An exposed β-strand poses an awkward chemical problem: its backbone offers hydrogen bonds that water already satisfies, while the side chains around it mix greasy, polar and charged groups. Such is the site on the protein-export protein SecB from Pseudomonadota, approached here by an 85-residue minibinder with an N-terminal strand followed by helices. All structures and binding effects described here are inferred by computation, not observed.

Target sequence: MSEQNNQPIFSLDKLYVKDVSLEVPNAPQIFLNREQPNIELNISFNTEKVEEGVYQTVLHAVVNAKIGEQQMFLIELDQAGIFQLKNIPADQMELIQNIECPNMIFPYLREAVTDLTTRAGFIPVILAPINFAYLYQQKQAQIQAQAQSTAPETIAIN

Starting binder, the initial running best: SFVVNSFGNDIEAQRRRLRRLMEEHIMWIRMRAETDGDDEERARLRVEFIRETEELMVELEKSDDIEYMQRRNKALRHRTWRALQ

Computed backbone of the complex, before any changes:
């Protein structure tokens, strides 16, 4: 009977948009501008324990699009996922929460951004892939160095 | 073109990004005042929203809770947008 309790569980049980904002502050004039926008993504995430064996990871994204100095759109989006994480060794739990969980949620954040930009009347925006394993590795290297100042790596598309 | 900033917990990068959004909001308020032609009430509201944003910028420099400051900035931008329609 107790042997059945040793099986690891890692499942994504729920995906949802926890909070969303879409702003087009220079409408309608911005739609007359045919220049290419510069689009900046800033992303962070956190994980919290909801109850024993149940965790929520939230990706916090800000997508800021500008043509020159004129703001085209601003999206602020919290994409959440609720996971069951049970019978997982502590060293693997850290990797799962910092790499696997945000990686599983990110495609849905990408889709939500595409949907929002389309609804705003713009050409759809598709966010580039993010390597959460690489980001975790860079954070760990930064912690070990302690004396070094490192900026986050910028990932560009186009 | 696309630029992706990949940072999880780099609080100073997050603070710089949020400061820039606040500055852009003030610039937006000022530019629209020049083109829209304000009555007295809207001119007063613009001054007040700029002041509120500047006060929030001062708080941002003292705060390590960037997510809270981001939510406050979002709420202020939303109020500004609705009031100055």
């Amino acid at each position: 009977m107790s042997e059945q309790n040793n099986q690891p569980i890692f499942s994504l049980d729920k995906l949802y948009v926890k909070d969303v904002s879409l702003e087009v502050p220079n409408a309608p004039q911005i739609f007359l501008n045919r220049e290419q926008p510069n689009i900046e993504l800033n992303i962070s995430f956190n994980t919290e324990k909801v109850e024993e064996g149940v965790y929520q990871t939230v990706l916090h994204a800000v997508v800021n699009a500008k043509i020159g100095e004129q703001q085209m759109f601003l999206i602020e989006l919290d994409q959440a996922g609720i996971f069951q994480l049970k019978n997982i060794p502590a060293d693997q739990m850290e990797l799962i929460q910092n790499i696997e969980c945000p990686n599983m949620i990110f495609p849905y954040l990408r889709e939500a951004v595409t949907d929002l930009t389309t609804r705003a009347g713009f050409i759809p925006v598709i966010l580039a892939p993010i390597n959460f394993a690489y980001l975790y590795q860079q954070k760990q290297a930064q912690i070990q160095a302690q004396a070094q100042s490192t900026a986050p790596e910028t990932i560009a598309i186009n | 073109s696309f630029v992706v900033n990949s940072f999880g917990n780099d609080i100073e990068a997050q603070r710089r990004r949020l400061r820039r959004l606040m500055e852009e909001h003030i610039m937006w308020i000022r530019m629209r005042a020049e083109t829209d032609g304000d009555d007295e009430e809207r001119a007063r509201l613009r001054v007040e929203f700029i002041r509120e944003t500047e006060e929030l910028m001062v708080e941002l420099e003292k705060s390590d809770d960037i997510e809270y400051m981001q939510r406050r900035n979002k709420a202020l931008r939303h109020r500004t947008w609705r009031a100055l329609q």

The first design makes the substitution S6V in the binder's strand, where Ser6 has no lasting contact with SecB. Introduced into the running best, S6V produces no net change in predicted binding. Val6 rests against target Ile43, Ile130 and Leu135, and backbone pairing extends to Ile43, but binder Trp28 loses its hydrogen bond to target Pro25. The start remains the running best.

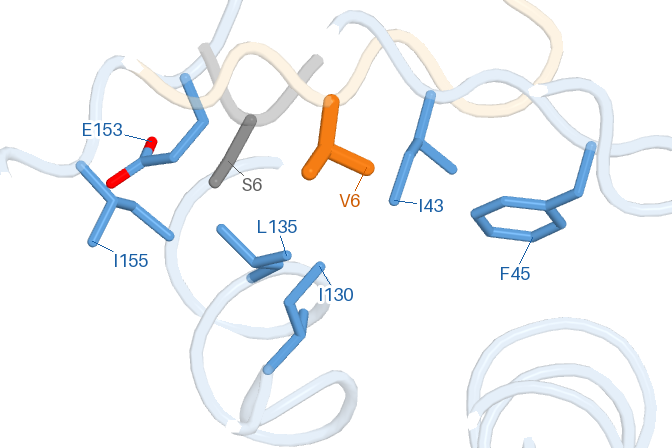
S6V, with the old side chain gray, the new one orange, and target residues including Ile43, Ile130 and Leu135 blue. The close-ups each come from a single predicted structure, whose polar contacts are dashed; some don't hold up in repeat predictions, and the text doesn't count them.

The next design pairs S6V with M31Q in helix 1, where Met31 also lacks a steady partner. What the pair produces is tighter predicted binding, and both substitutions are carried forward. Val6 meets target Ile130 and Leu135, pairing again reaches Ile43, and binder Gln31 grazes target Asn26. Since S6V alone is neutral, Gln31 seems to matter, by itself or with Val6, though its faint contact does not explain why.

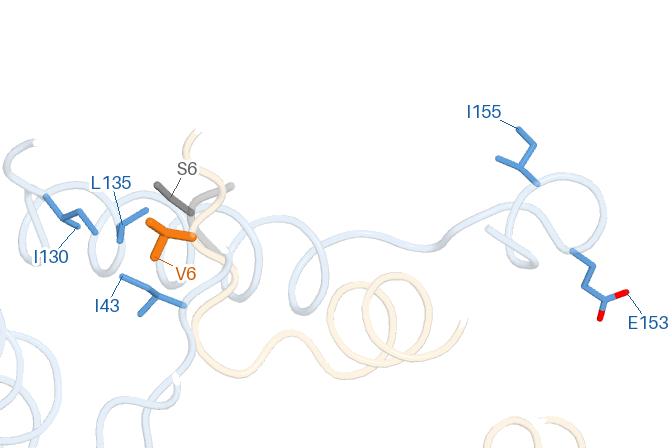
S6V beside target Ile43, Ile130 and Leu135.

E24W and K74V come together. In helix 1, Glu24 hydrogen-bonds to target Asn64 and forms a salt bridge with Lys66; in helix 3, Lys74 bridges to target Asp19 and touches Ser21. Under these substitutions, predicted binding is far worse. The binder cannot be placed reliably, so its new contacts are unknown. Losing complementary charges is a plausible cause, but neither substitution can be singled out.

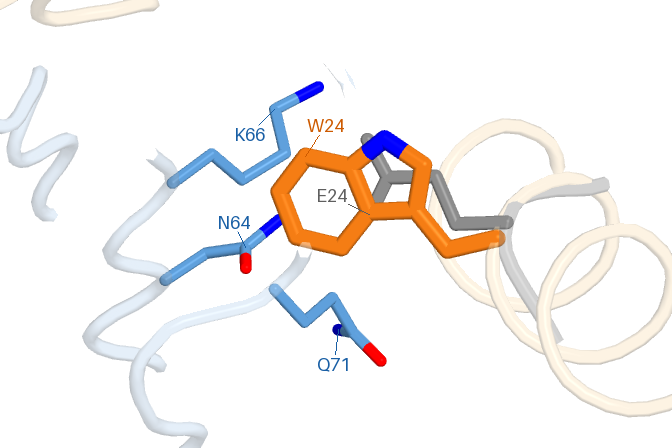
E24W, laid onto the earlier design's pose, near target Asn64, Lys66 and Gln71.

E24D shortens that same glutamate, the partner of target Asn64 and Lys66, by one methylene. If E24D is introduced, the predicted verdict is no change, and Glu24 stays. Aspartate keeps both the hydrogen bond and the salt bridge, suggesting that a carboxylate can reach them at either length.

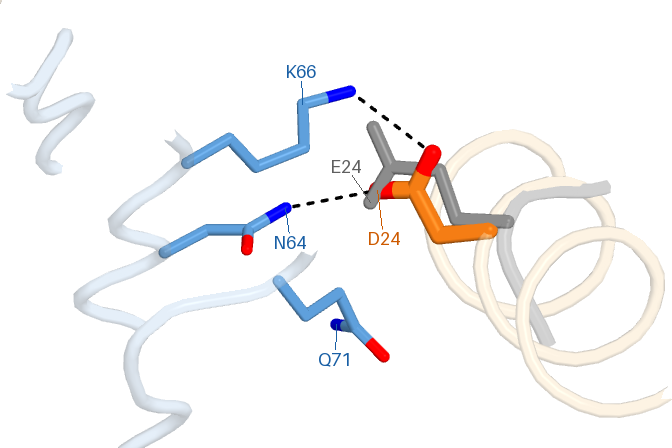
E24D with target Asn64, Lys66 and Gln71.

E67S and R77H both alter helix 3. Glu67 lies against target His60, while binder Arg77 forms salt bridges with target Glu23 and Glu76 and leans on Leu74. Introduced into the running best, the pair produces a large loss in predicted binding. No dependable bound arrangement emerges. Histidine, shorter and mostly neutral, probably replaces arginine poorly between acidic residues, although E67S may contribute.

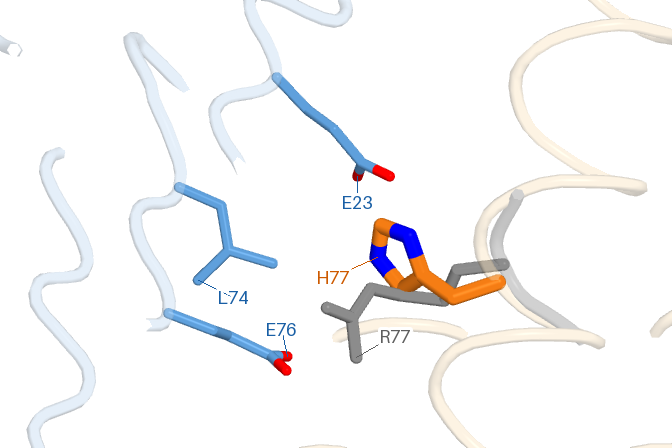
R77H with target Glu23, Leu74 and Glu76.

N5M changes the middle of the binder's strand. Asn5 hydrogen-bonds to target Glu40, touches Asn42, and pairs through its backbone with Leu41 and Ile43. What N5M produces is weaker computed binding. Methionine only brushes target Glu40, Leu41 and Asn42, and binder Ser1 and Val3 also lose backbone bonds. The polar side chain may therefore help hold the strands together.

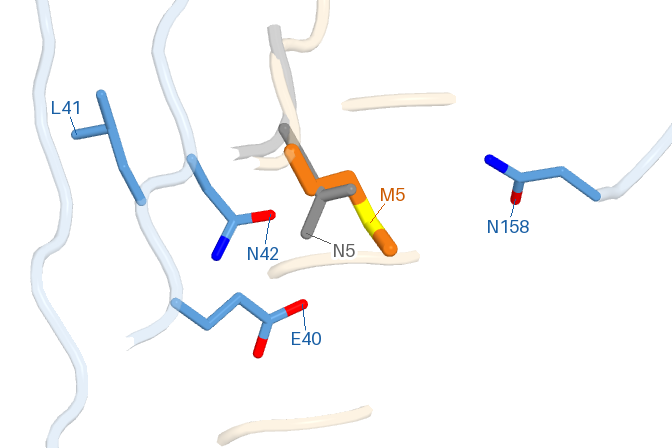
N5M with target Glu40, Leu41 and Asn42.

R20L and L21E change neighbours in helix 1. Arg20 forms a salt bridge with target Glu40, and binder Leu21 lightly touches target Val62, Asn64, Leu74 and Glu76. Under this pair, modelled binding is worse. Leu20 finds no steady partner, and Glu21 sits near the like-charged target Glu76. Lost attraction and added repulsion may together outweigh the hydrogen bonds gained elsewhere.

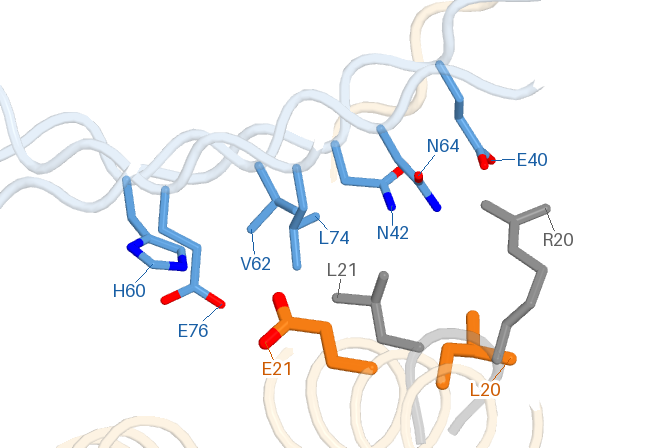
R20L and L21E amid target Glu40, Val62, Asn64, Leu74 and Glu76.

F2D replaces Phe2, which rests on target Ile39 near the beginning of the binder's strand. If F2D is introduced, the predicted verdict is impairment. Asp2 still touches Ile39 and hydrogen-bonds to its backbone, but binder Ser1 loses its bonds to target Asn38 and Ile39. A small charged group probably anchors this end less well than a hydrophobic ring.

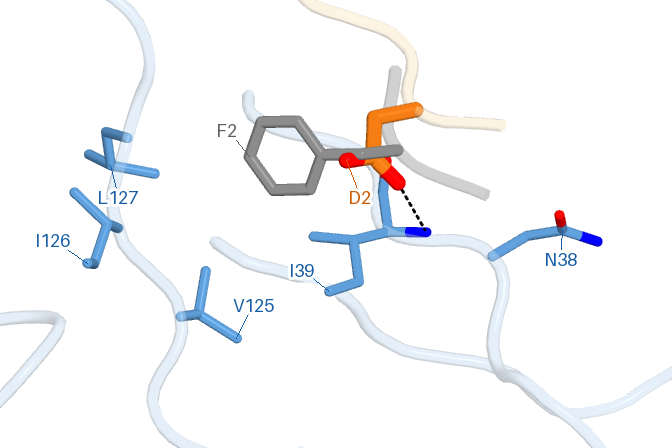
F2D with target Asn38, Ile39 and Val125.

V6N puts an amide where binder Val6 nestles against target Ile130 and Leu135. Introduced into the running best, it produces a loss in predicted binding. Asn6 gives up those contacts and merely skims target Ile43. An amide is costly to pull out of water, and these hydrocarbon side chains presumably offer little in return.

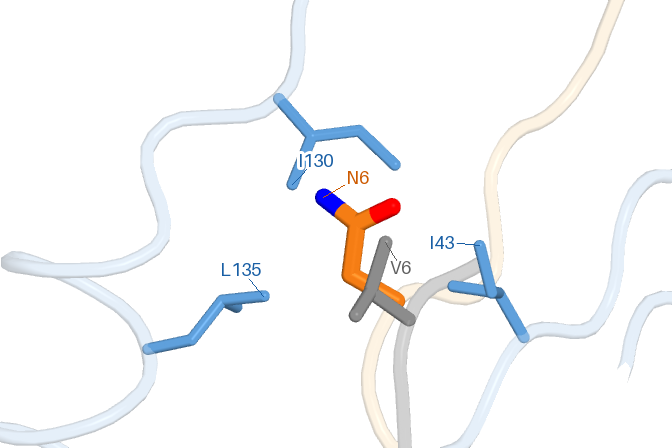
V6N with target Ile43, Ile130 and Leu135.

Another design combines V4T with G8V. In the strand, Val4 sits on target Leu41; in the following loop, Gly8 grazes target Ile43, Ser44 and Phe45. What the combination produces is weaker predicted binding. Val8 meets target Phe45 and Leu135, but Thr4 has no lasting contact, the binder shifts, and its Ser1 and Phe2 lose contacts with target Ile39. Either the polarity of Thr4 or the bulk of Val8 could unsettle the strand.

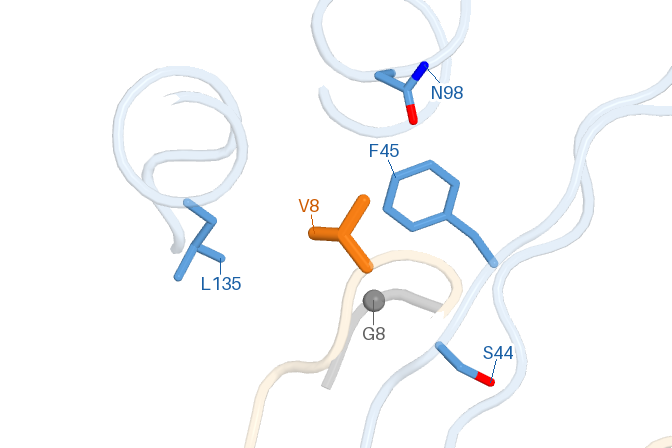
G8V with target Ser44, Phe45 and Leu135.

R17V replaces a helix 1 arginine that lies against target Asn42 without forming a salt bridge to SecB. Under R17V, predicted binding is far better, and this design becomes the running best. Val17 contacts both Asn42 and Val62 of the target. Binder Val6 also reaches target Ile43, and binder Phe7 gains backbone pairing with target Phe45. A compact hydrophobic residue probably fits this spot better than a long charged one, letting the neighbouring strand settle.

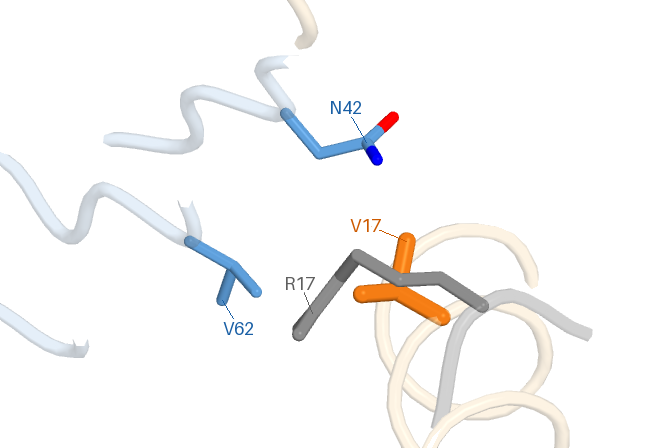
R17V with target Asn42 and Val62.

E24D now returns in the Val17 background, where Glu24 still engages target Asn64 and Lys66. If E24D is introduced here, the predicted verdict is improvement, and it is carried forward. Asp24 makes the same contacts, so these do not explain the gain. Because the substitution is neutral alongside Arg17, its value appears to depend on context, perhaps on how the helix sits.

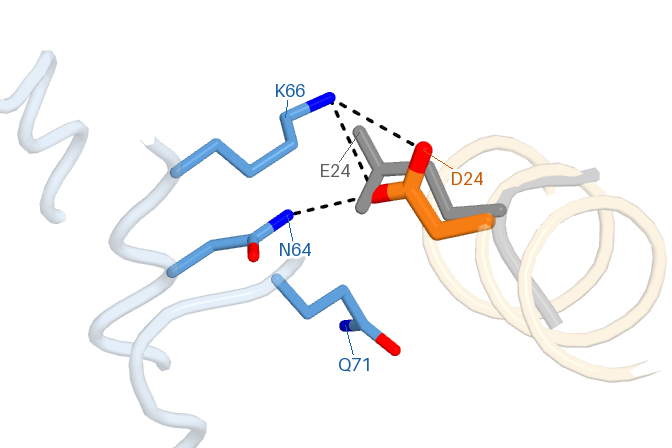
E24D beside target Asn64, Lys66 and Gln71.

W28V and H78Y are tried together. In helix 1, Trp28 covers target Pro25 and hydrogen-bonds to its backbone and to Asn26; in helix 3, His78 hydrogen-bonds to target Glu23. Introduced into the running best, the pair produces a loss in computed binding. Val28 touches target Pro25 and Gln71, but its side chain cannot hydrogen-bond, and Tyr78 has no steady partner. Lost polar contacts at either position could be responsible.

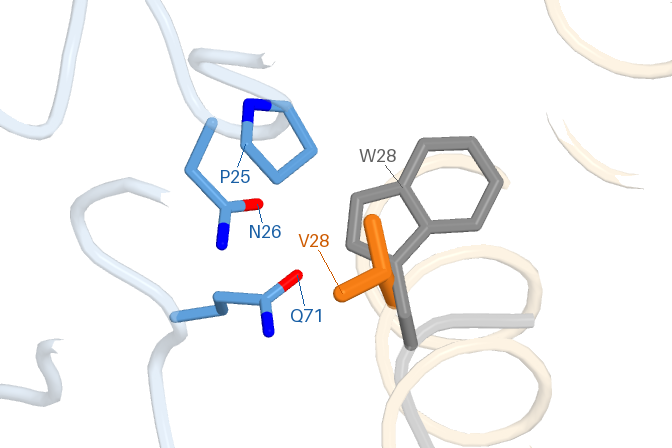
W28V with target Pro25, Asn26 and Gln71.

F7L and L21F exchange side chains between the strand and helix 1. Phe7 touches target Asn42 and pairs with the backbone of Ile43 and Phe45, while binder Leu21 rests on target Val62 and Leu74. What the exchange produces is much weaker predicted binding. Leu7 contacts target Ile43 and Ser44 but loses pairing with Phe45, which passes to binder Gly8; Phe21 keeps only target Val62. Both positions stay hydrophobic, so shape probably matters at one or both.

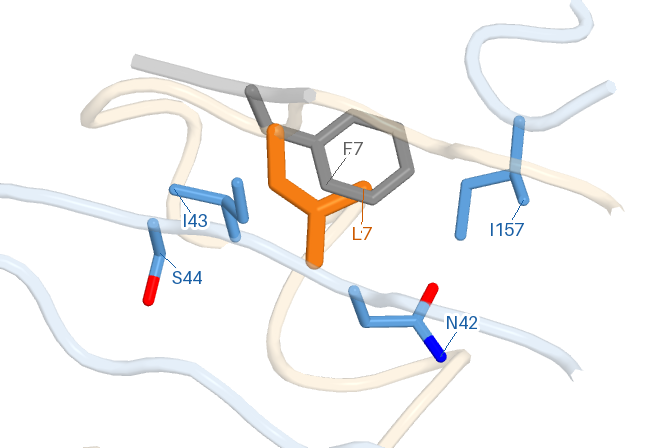
F7L with target Asn42, Ile43 and Ser44.

Q70R lengthens a helix 3 residue that touches and hydrogen-bonds to target His60. Under Q70R, predicted binding is essentially unaffected, so Gln70 stays. Arg70 keeps those contacts and adds a hydrogen bond to target Ser44, while binder Val6 loses touch with target Phe45. The changes may cancel.

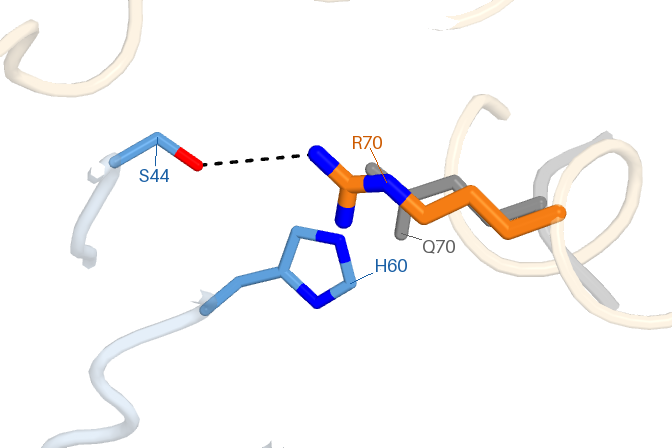
Q70R with target Ser44 and His60.

The best design overall carries S6V, R17V, E24D and M31Q. Its interface is confidently modelled, and it is predicted to bind far better than the start.

Final sequence: SFVVNVFGNDIEAQRRVLRRLMEDHIMWIRQRAETDGDDEERARLRVEFIRETEELMVELEKSDDIEYMQRRNKALRHRTWRALQ

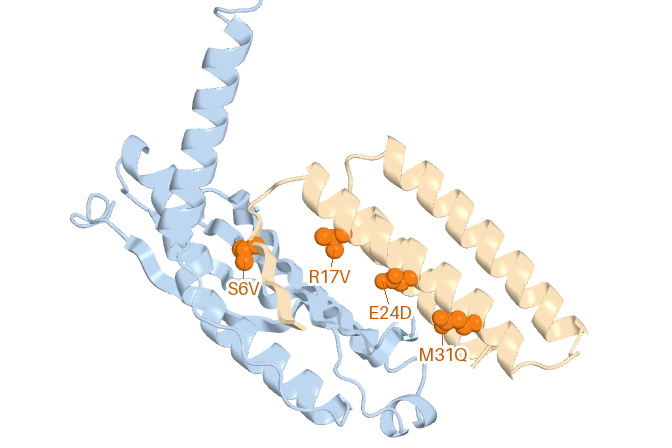
The final complex, with SecB pale blue, the binder pale orange, and side chains that differ from the start as orange spheres.

The predictions favor a binder strand paired along SecB from Pro37 to Phe45, with hydrophobic Phe2, Val4, Val6 and Phe7 around a polar Asn5. In helix 1 they favor compact Val17 and a carboxylate at position 24 facing target Asn64 and Lys66, preferably aspartate once Val17 is present.

Support for other binder positions comes only from paired substitutions. It points to Gly8, Leu21, Trp28, Gln31, Glu67 and His78, and to Arg20, Lys74 and Arg77 opposite the target's acidic residues. The predictions disfavor making the strand's hydrophobic anchors polar, replacing Asn5 with methionine, and designs that remove salt bridges, put an acid beside target Glu76, or treat hydrophobic shapes as interchangeable.